# Replacing residues in a minibinder against a Clostridium DUF3885 domain-containing protein

Target, a DUF3885 domain-containing protein from Clostridium: MTVNQFKEDTITNDLSFFYRDKEYFIFLLNDGYHVGQYDDESNEKVFGKYKDIDKNFNDMIENWFIEDKLLKNIINEIKINY

Starting minibinder: SLREAEEIEREMGKIRLIIRLAGGDLEEAWPSLVRQIRRFRRRLTEEVLEGWPEELREVVREVLRELQ

Computed backbone of the complex, before any changes:
């Protein structure tokens, strides 16, 4: 999937996905993208620094680490769970 | 069926998570609640909701009322 397709998915759906053996979430609330791991509340973050949703999305994919990898580098390896 | 029951339970869990992430502030949670509930509204019957905690039932009913 392309980064643009992934971005559209994060806007129109609140996502759950698997990467390897763990499940993660991306929920877009009024104050930005709330992200984390279902099993570990200590890994939750909010990417809501900007008013522009596009800038918050770019901040999220460029700065959220999942098992030592940036989200932008694993978009083709995640399995979206619907 | 067992698959349908698992999907319903997962949906309830997502609604709970959204409310927690918003710190209990339903106004802050509202856009995500609307999106989740809109996708599943045909499956969120009163029969299903009777099995959910009362506070979640009230939130879902309020969202469904707005979606009419």
């Amino acid at each position: 999937m392309t980064v643009n397709q992934f971005k559209e998915d994060t806007i129109t759906n609140d996502l759950s996905f698997f990467y390897r053996d763990k499940e993660y979430f991306i929920f877009l609330l009024n104050d930005g993208y709330h992200v984390g791991q279902y099993d570990d509340e200590s890994n939750e973050k909010v990417f809501g620094k900007y008013k522009d949703i596009d800038k918050n999305f770019n901040d999220m994919i460029e700065n959220w680490f999942i098992e030592d990898k940036l989200l932008k580098n694993i978009i083709n390896e995640i399995k979206i769970n619907y | 069926s067992l698959r349908e029951a698992e999907e319903i339970e997962r949906e309830m869990g997502k609604i709970r998570l959204i409310i927690r992430l918003a710190g209990g502030d339903l106004e802050e949670a509202w856009p995500s609640l609307v999106r989740q509930i809109r996708r599943f509204r045909r499956r969120l019957t009163e029969e299903v909701l009777e099995g959910w905690p009362e506070e979640l039932r009230e939130v879902v009913r309020e969202v469904l009322r707005e979606l009419q």

The structures and outcomes described here are computed predictions, plausible but untested by experiment.

## K14S

For the K14S variant, predicted binding was on par with the starting design's. The binder's Lys14, on helix 1, had only grazed the target's Ser16, Tyr38 and Asn81, and serine merely brushed target Phe27 and Tyr38. There was apparently little to lose, and the starting sequence remained the working design.

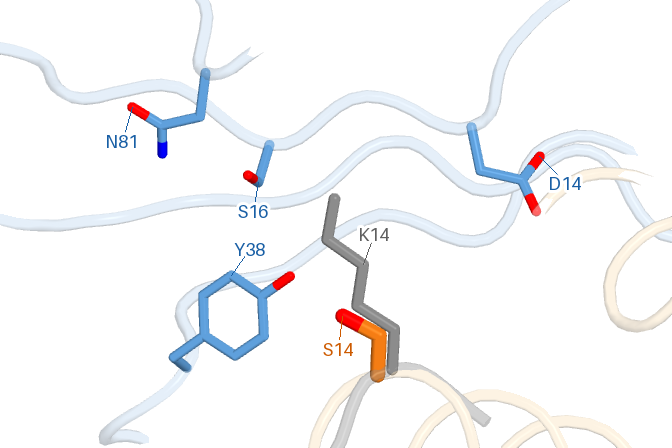
K14S, with the old side chain in gray, the new one in orange and target Asp14, Ser16, Tyr38 and Asn81 in blue. Here and below, any dashes link polar atoms that lie close in one sampled model; the text goes by what most predictions agree on, which may be fewer bonds.

## P31L

The binder bearing P31L was predicted to stick to the target about as well as the working design. Its Pro31, on helix 2, had rested against target Asn30, whereas leucine found no lasting partner. Binder Glu28 gained a hydrogen bond to the backbone of that asparagine, perhaps compensating. Proline stayed.

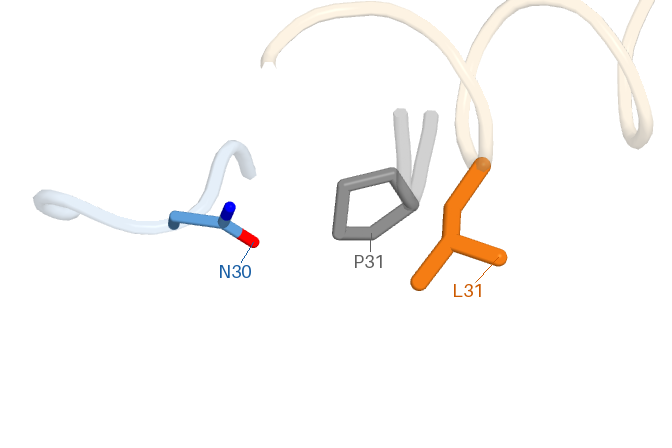
P31L beside target Asn30.

## L17F+L21Y

Modeling suggested that L17F+L21Y loosened binding relative to the working design. Both helix 1 leucines had packed against target Phe25 and Phe27, with Leu17 also reaching target Tyr38 and Leu21 target His34. The variant could not be placed reliably, so crowding by the larger rings was only a possible explanation. Both leucines were kept.

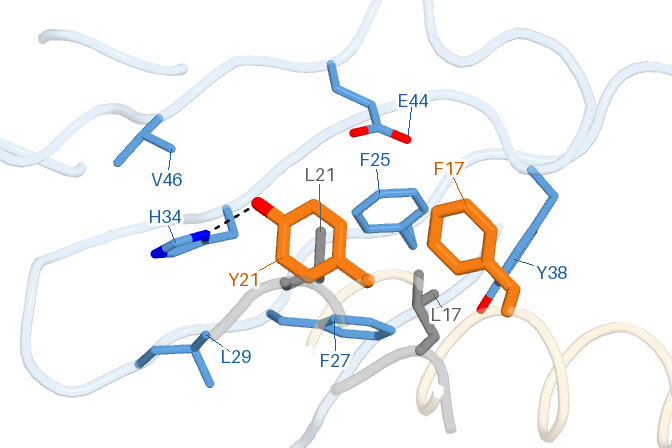
L17F+L21Y among target residues including Phe25, Phe27, His34 and Tyr38.

## S32F+Q36M

Here S32F+Q36M raised predicted binding greatly. On the binder's helix 2, Ser32 had hydrogen-bonded to target Asp14, which Gln36 had scarcely reached. Phe32 instead lay against target Asp14, Phe27 and Leu29, while Met36 met target Phe27. Elsewhere, binder Lys14 gained a salt bridge to target Glu23.

Covering the target's hydrophobic side chains probably helped, although this variant could not divide the credit between the replacements. It became the working design.

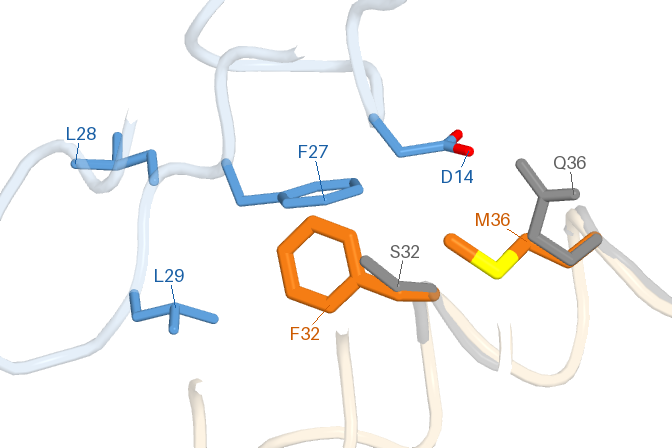
S32F+Q36M near target Asp14, Phe27, Leu28 and Leu29, with the old binder laid onto the new pose.

## E9A+A22R

With E9A+A22R, binding was expected to be far weaker than the working design's. On helix 1, the binder's Glu9 had made no stable contact, and Ala22 had just grazed target Leu29. No trustworthy arrangement of the complex emerged, so contacts could not explain the loss. Neither replacement was kept.

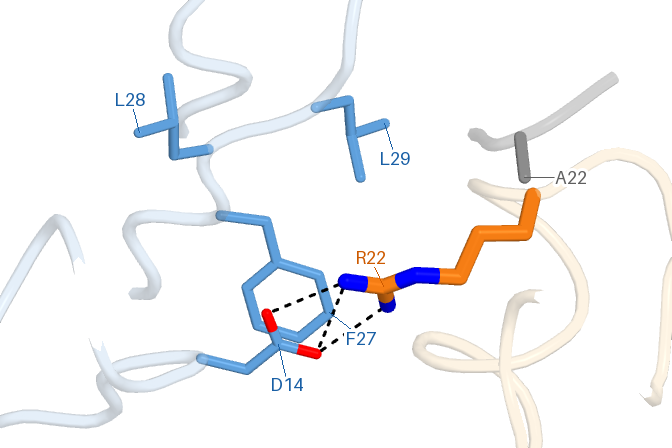
A22R near target Asp14, Phe27, Leu28 and Leu29.

## R20H

In the model, the binder bearing R20H held the target less well than the working design. Its Arg20, on helix 1, had formed salt bridges with target Glu41 and Glu44, but histidine only skimmed Glu44. Being shorter and mostly uncharged, it was probably a poor partner for this acidic loop. Arginine was retained.

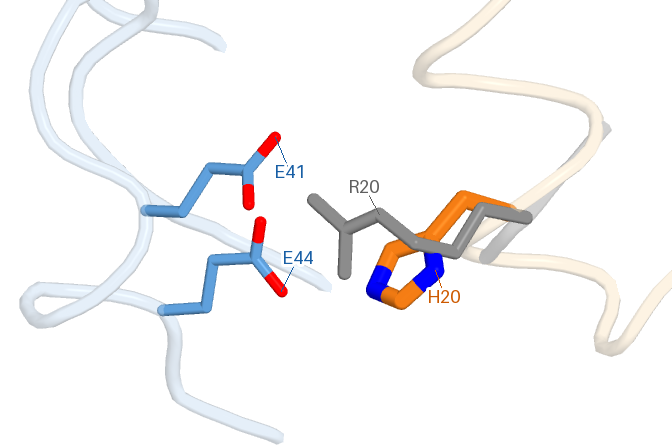
R20H with target Glu41 and Glu44.

## A22L

The modeled complex suggested that A22L sharply loosened binding compared with the working design. The new leucine packed against target Leu29, which alanine had hardly reached. However, binder Leu21 traded target Phe25 for Leu29, and binder Lys14 lost its salt bridge to target Glu23. The added bulk seemed to gain a local contact by disturbing others, and alanine stayed.

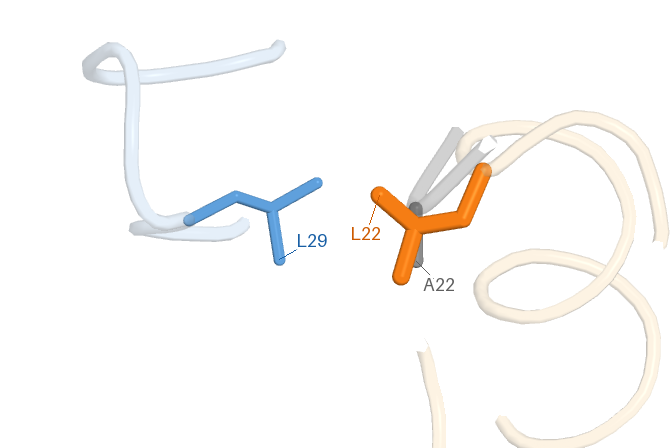
A22L beside target Leu29.

## K14Y

Here K14Y lowered computed binding. The binder's Lys14 had paired with target Glu23 and leaned on Tyr38. Tyrosine spread across target Ser16, Glu23, Phe27 and Tyr38, exchanging the salt bridge for a hydrogen bond. Meanwhile, binder Leu17 lost target Tyr38, and binder Glu28 lost its hold on target Leu29 and the Asn30 backbone. These losses may have outweighed the wider packing, and the variant was set aside.

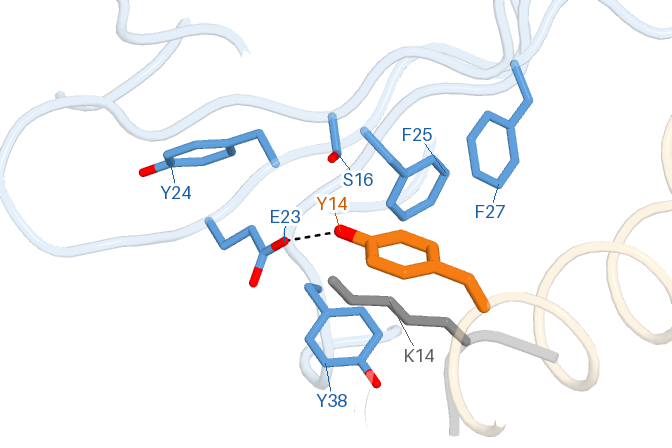
K14Y among target residues including Ser16, Glu23, Phe27 and Tyr38.

## F32H

For the F32H variant, expected binding was stronger than the working design's. Like phenylalanine, the binder's His32 packed against target Asp14 and Leu29. It gave up target Phe27 but added hydrogen bonds to Asp14 and the Leu28 backbone. A ring with polar nitrogens plausibly suited this partly polar, partly hydrophobic spot. Binder Lys14 also left target Glu23 for Phe27 and the Asp14 backbone. F32H joined the working design.

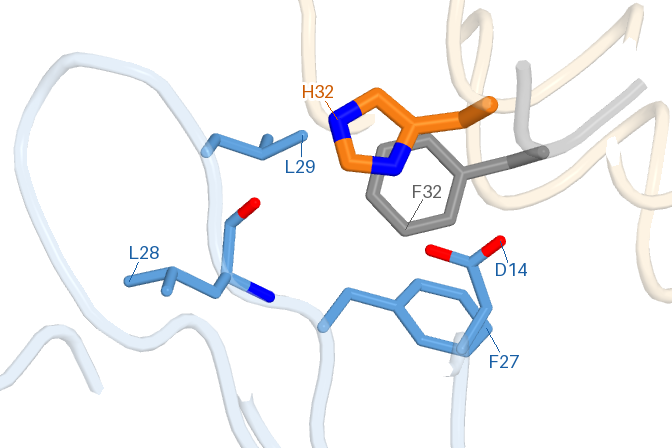
F32H with target Asp14, Phe27, Leu28 and Leu29.

## L17V

The binder bearing L17V was predicted to hold on about as well as the working design. Valine kept leucine's contacts with target Phe25 and Tyr38 but lost Phe27. Among other shifts, binder Leu21 regained target His34 and binder Lys14 returned to target Glu23. A smaller hydrophobic side chain thus appeared tolerable, but it was not adopted.

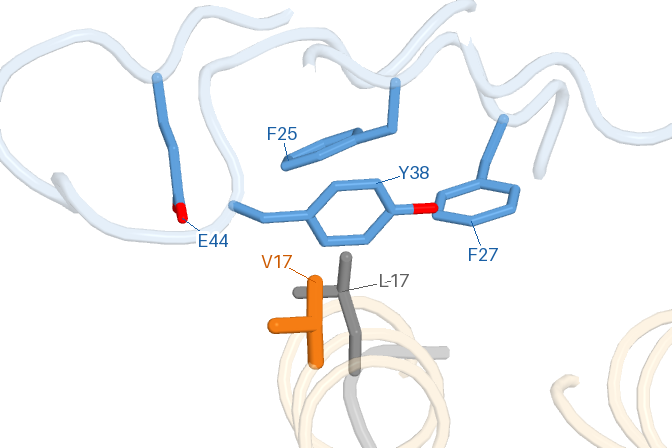
L17V near target Phe25, Phe27, Tyr38 and Glu44.

## I18Y+R35K

The model indicated that I18Y+R35K made binding much looser than the working design's. Binder Ile18, on helix 1, had sat against target Phe27 and Leu29, and tyrosine touched these plus Asp14. On helix 2, Arg35 had formed a salt bridge with target Asp14 and a hydrogen bond to the Thr12 backbone, and lysine kept neither.

The bulky tyrosine may have displaced its neighbors, since binder Lys14 and Met36 also lost contacts, but its effect was not isolated. The pair was dropped.

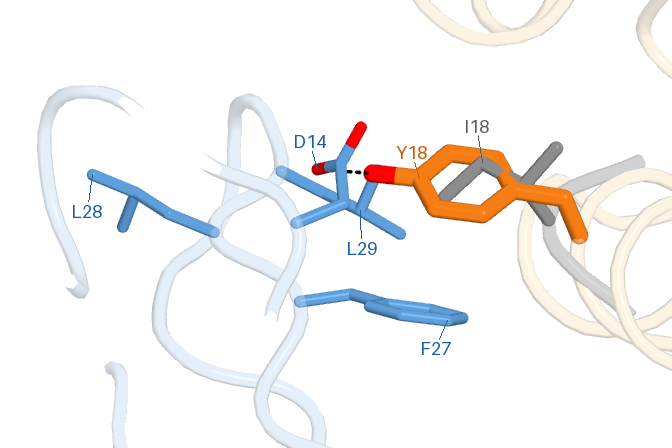
I18Y with target Asp14, Phe27, Leu28 and Leu29.

## K14Y alongside His32

Here K14Y raised predicted binding. The binder's Tyr14 again covered target Ser16, Glu23, Phe27 and Tyr38 and hydrogen-bonded to Glu23. This time the lysine it replaced had been contacting target Phe27 and the Asp14 backbone, so no salt bridge was sacrificed, and binder Glu28 lost nothing.

That may explain the reversal: only F32H separated the two backgrounds, yet it changed what the same replacement cost. Tyr14 entered the working design.

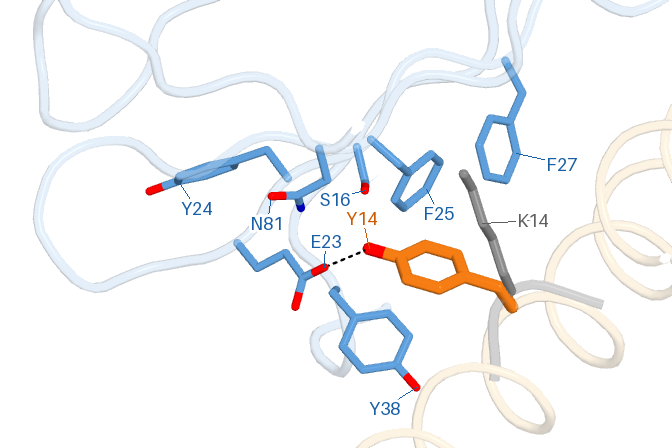
K14Y among target residues including Ser16, Glu23, Phe27, Tyr38 and Asn81.

## L17Q

For the L17Q variant, computed binding was far weaker than the working design's. Glutamine still reached leucine's partners, target Phe25 and Phe27, and even added Tyr38. Burying a polar amide among aromatic rings was probably costly, however. Binder Arg10 also lost its salt bridge to target Glu23, and binder Tyr14 slipped off target Phe27. Leucine stayed.

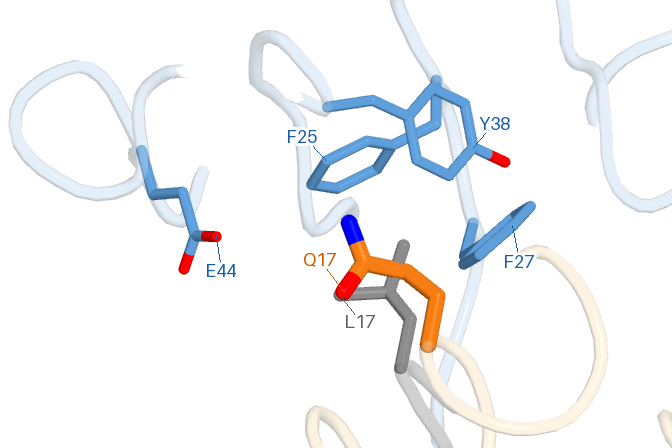
L17Q near target Phe25, Phe27, Tyr38 and Glu44.

## E28Y+R35L

The binder bearing E28Y+R35L was predicted to stick less well than the working design. On helix 2, Tyr28 kept glutamate's contacts with target Asn30, added Leu29 and removed a like charge near target Asp31. Binder Leu35 lost arginine's polar bonds and only brushed target Thr12. The contacts did not establish which replacement was responsible, and neither was carried forward.

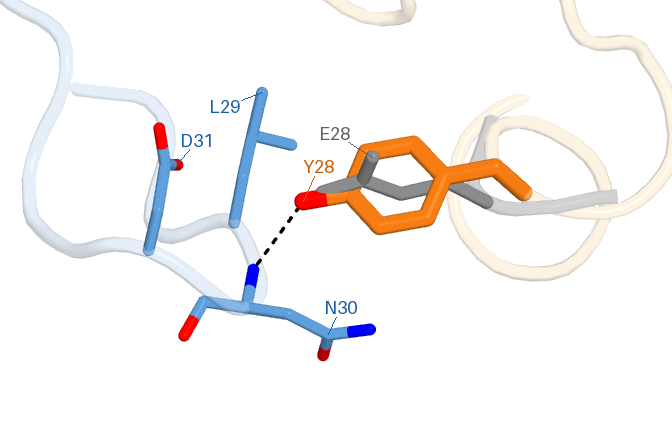
E28Y beside target Leu29, Asn30 and Asp31.

## A22F+R35S

The modeled complex suggested that A22F+R35S greatly loosened binding versus the working design. Binder Ser35 had none of arginine's contacts. Phe22 pressed on target Leu29, while binder Ile18 lost that residue and binder Leu21 lost target Phe25. The resemblance to A22L pointed to bulk at position 22 as a likely cause. The working design stood.

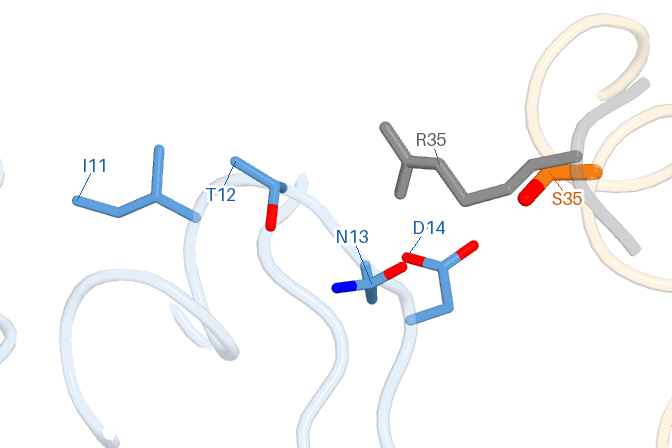
R35S with target Ile11, Thr12, Asn13 and Asp14.

## R35G

Here R35G kept predicted binding roughly steady. The binder's Arg35 had bonded to the target's Thr12 backbone, packed on Asn13 and formed a salt bridge with Asp14, whereas glycine made no lasting contact. Those interactions may have barely repaid the cost of removing water from charged groups.

Arginine was kept, but the result cast suspicion on the replacements at binder positions 18, 28 and 22 in the earlier pairs.

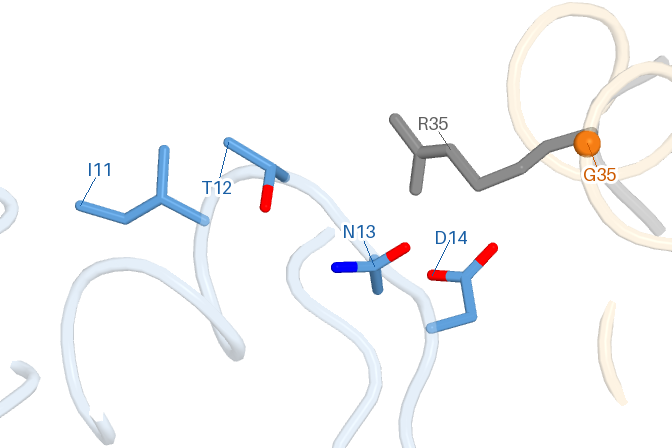
R35G with target Ile11, Thr12, Asn13 and Asp14.

## L17Q+M36Q

With L17Q+M36Q, expected binding fell far below the working design's. Binder Gln17 again sat among target Phe25, Phe27 and Tyr38, while Gln36 lost methionine's packing on target Asp14 and Phe27. Because L17Q alone had already caused a large predicted loss, the share due to M36Q was unclear. Both were discarded.

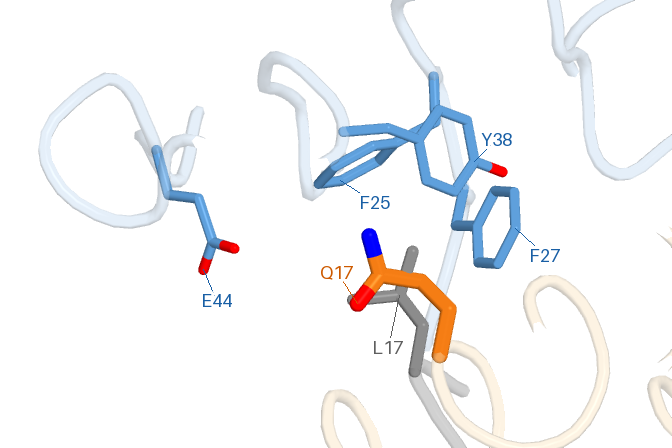
L17Q among target Phe25, Phe27, Tyr38 and Glu44.

## H32S

In the model, the binder bearing H32S gripped the target much less well than the working design. Serine preserved a hydrogen bond to target Asp14 but lost histidine's packing on Asp14 and Leu29 and its bond to the Leu28 backbone. Binder Ile18 also lost target Leu29. Hydrogen bonding to the aspartate apparently could not substitute for the whole ring, and histidine stayed.

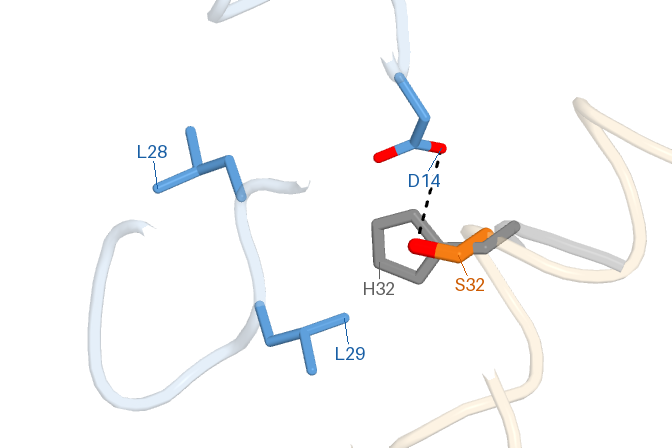
H32S beside target Asp14, Leu28 and Leu29.

## The final design: K14Y+S32H+Q36M

The best design overall carried K14Y+S32H+Q36M, having reached histidine by way of phenylalanine. Its predicted binding was far stronger than the starting design's, and its interface was modeled with confidence.

Final sequence: SLREAEEIEREMGYIRLIIRLAGGDLEEAWPHLVRMIRRFRRRLTEEVLEGWPEELREVVREVLRELQ

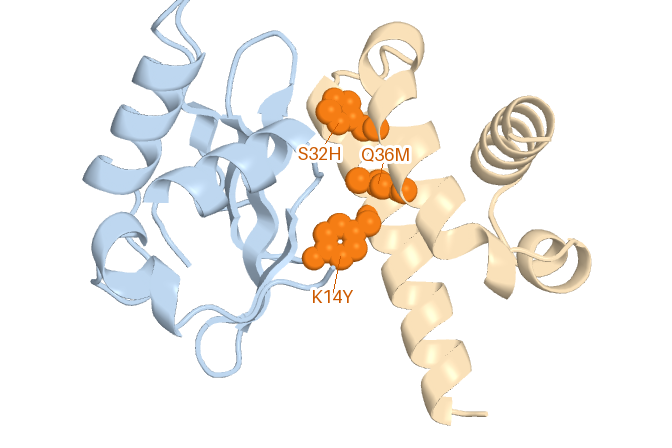
The whole final complex, with the target in pale blue, the binder in pale orange and the side chains that differ from the start as orange spheres.

## What this target wants from a binder

On helix 1, the predictions favored aliphatic side chains at binder positions 17, 18 and 21, covering target Phe25, Phe27, Leu29 and His34. Only position 17 was varied alone, and it accepted leucine or valine. Beside this hydrophobic patch, they favored binder Arg20 against target Glu41 and Glu44. Binder Tyr14, which combined broad packing with a hydrogen bond to target Glu23, was preferred with histidine at position 32 but not with phenylalanine there.

On helix 2, the predictions favored a side chain at position 32 that could both pack and hydrogen-bond around target Asp14, Leu28 and Leu29, with histidine ahead of phenylalanine and far ahead of serine. Binder Met36 added cover over target Phe27, although its own contribution was never isolated. Binder Arg35 appeared dispensable despite its salt bridge.

The clearest things to avoid, by these predictions, were a polar amide at binder position 17, bulk at 22, loss of the long cationic side chain at 20 and loss of the ring at 32. Aromatic replacements at 17, 18, 21 and 28 also appeared in variants with weaker predicted binding, but always alongside another change, so the case against them was less certain.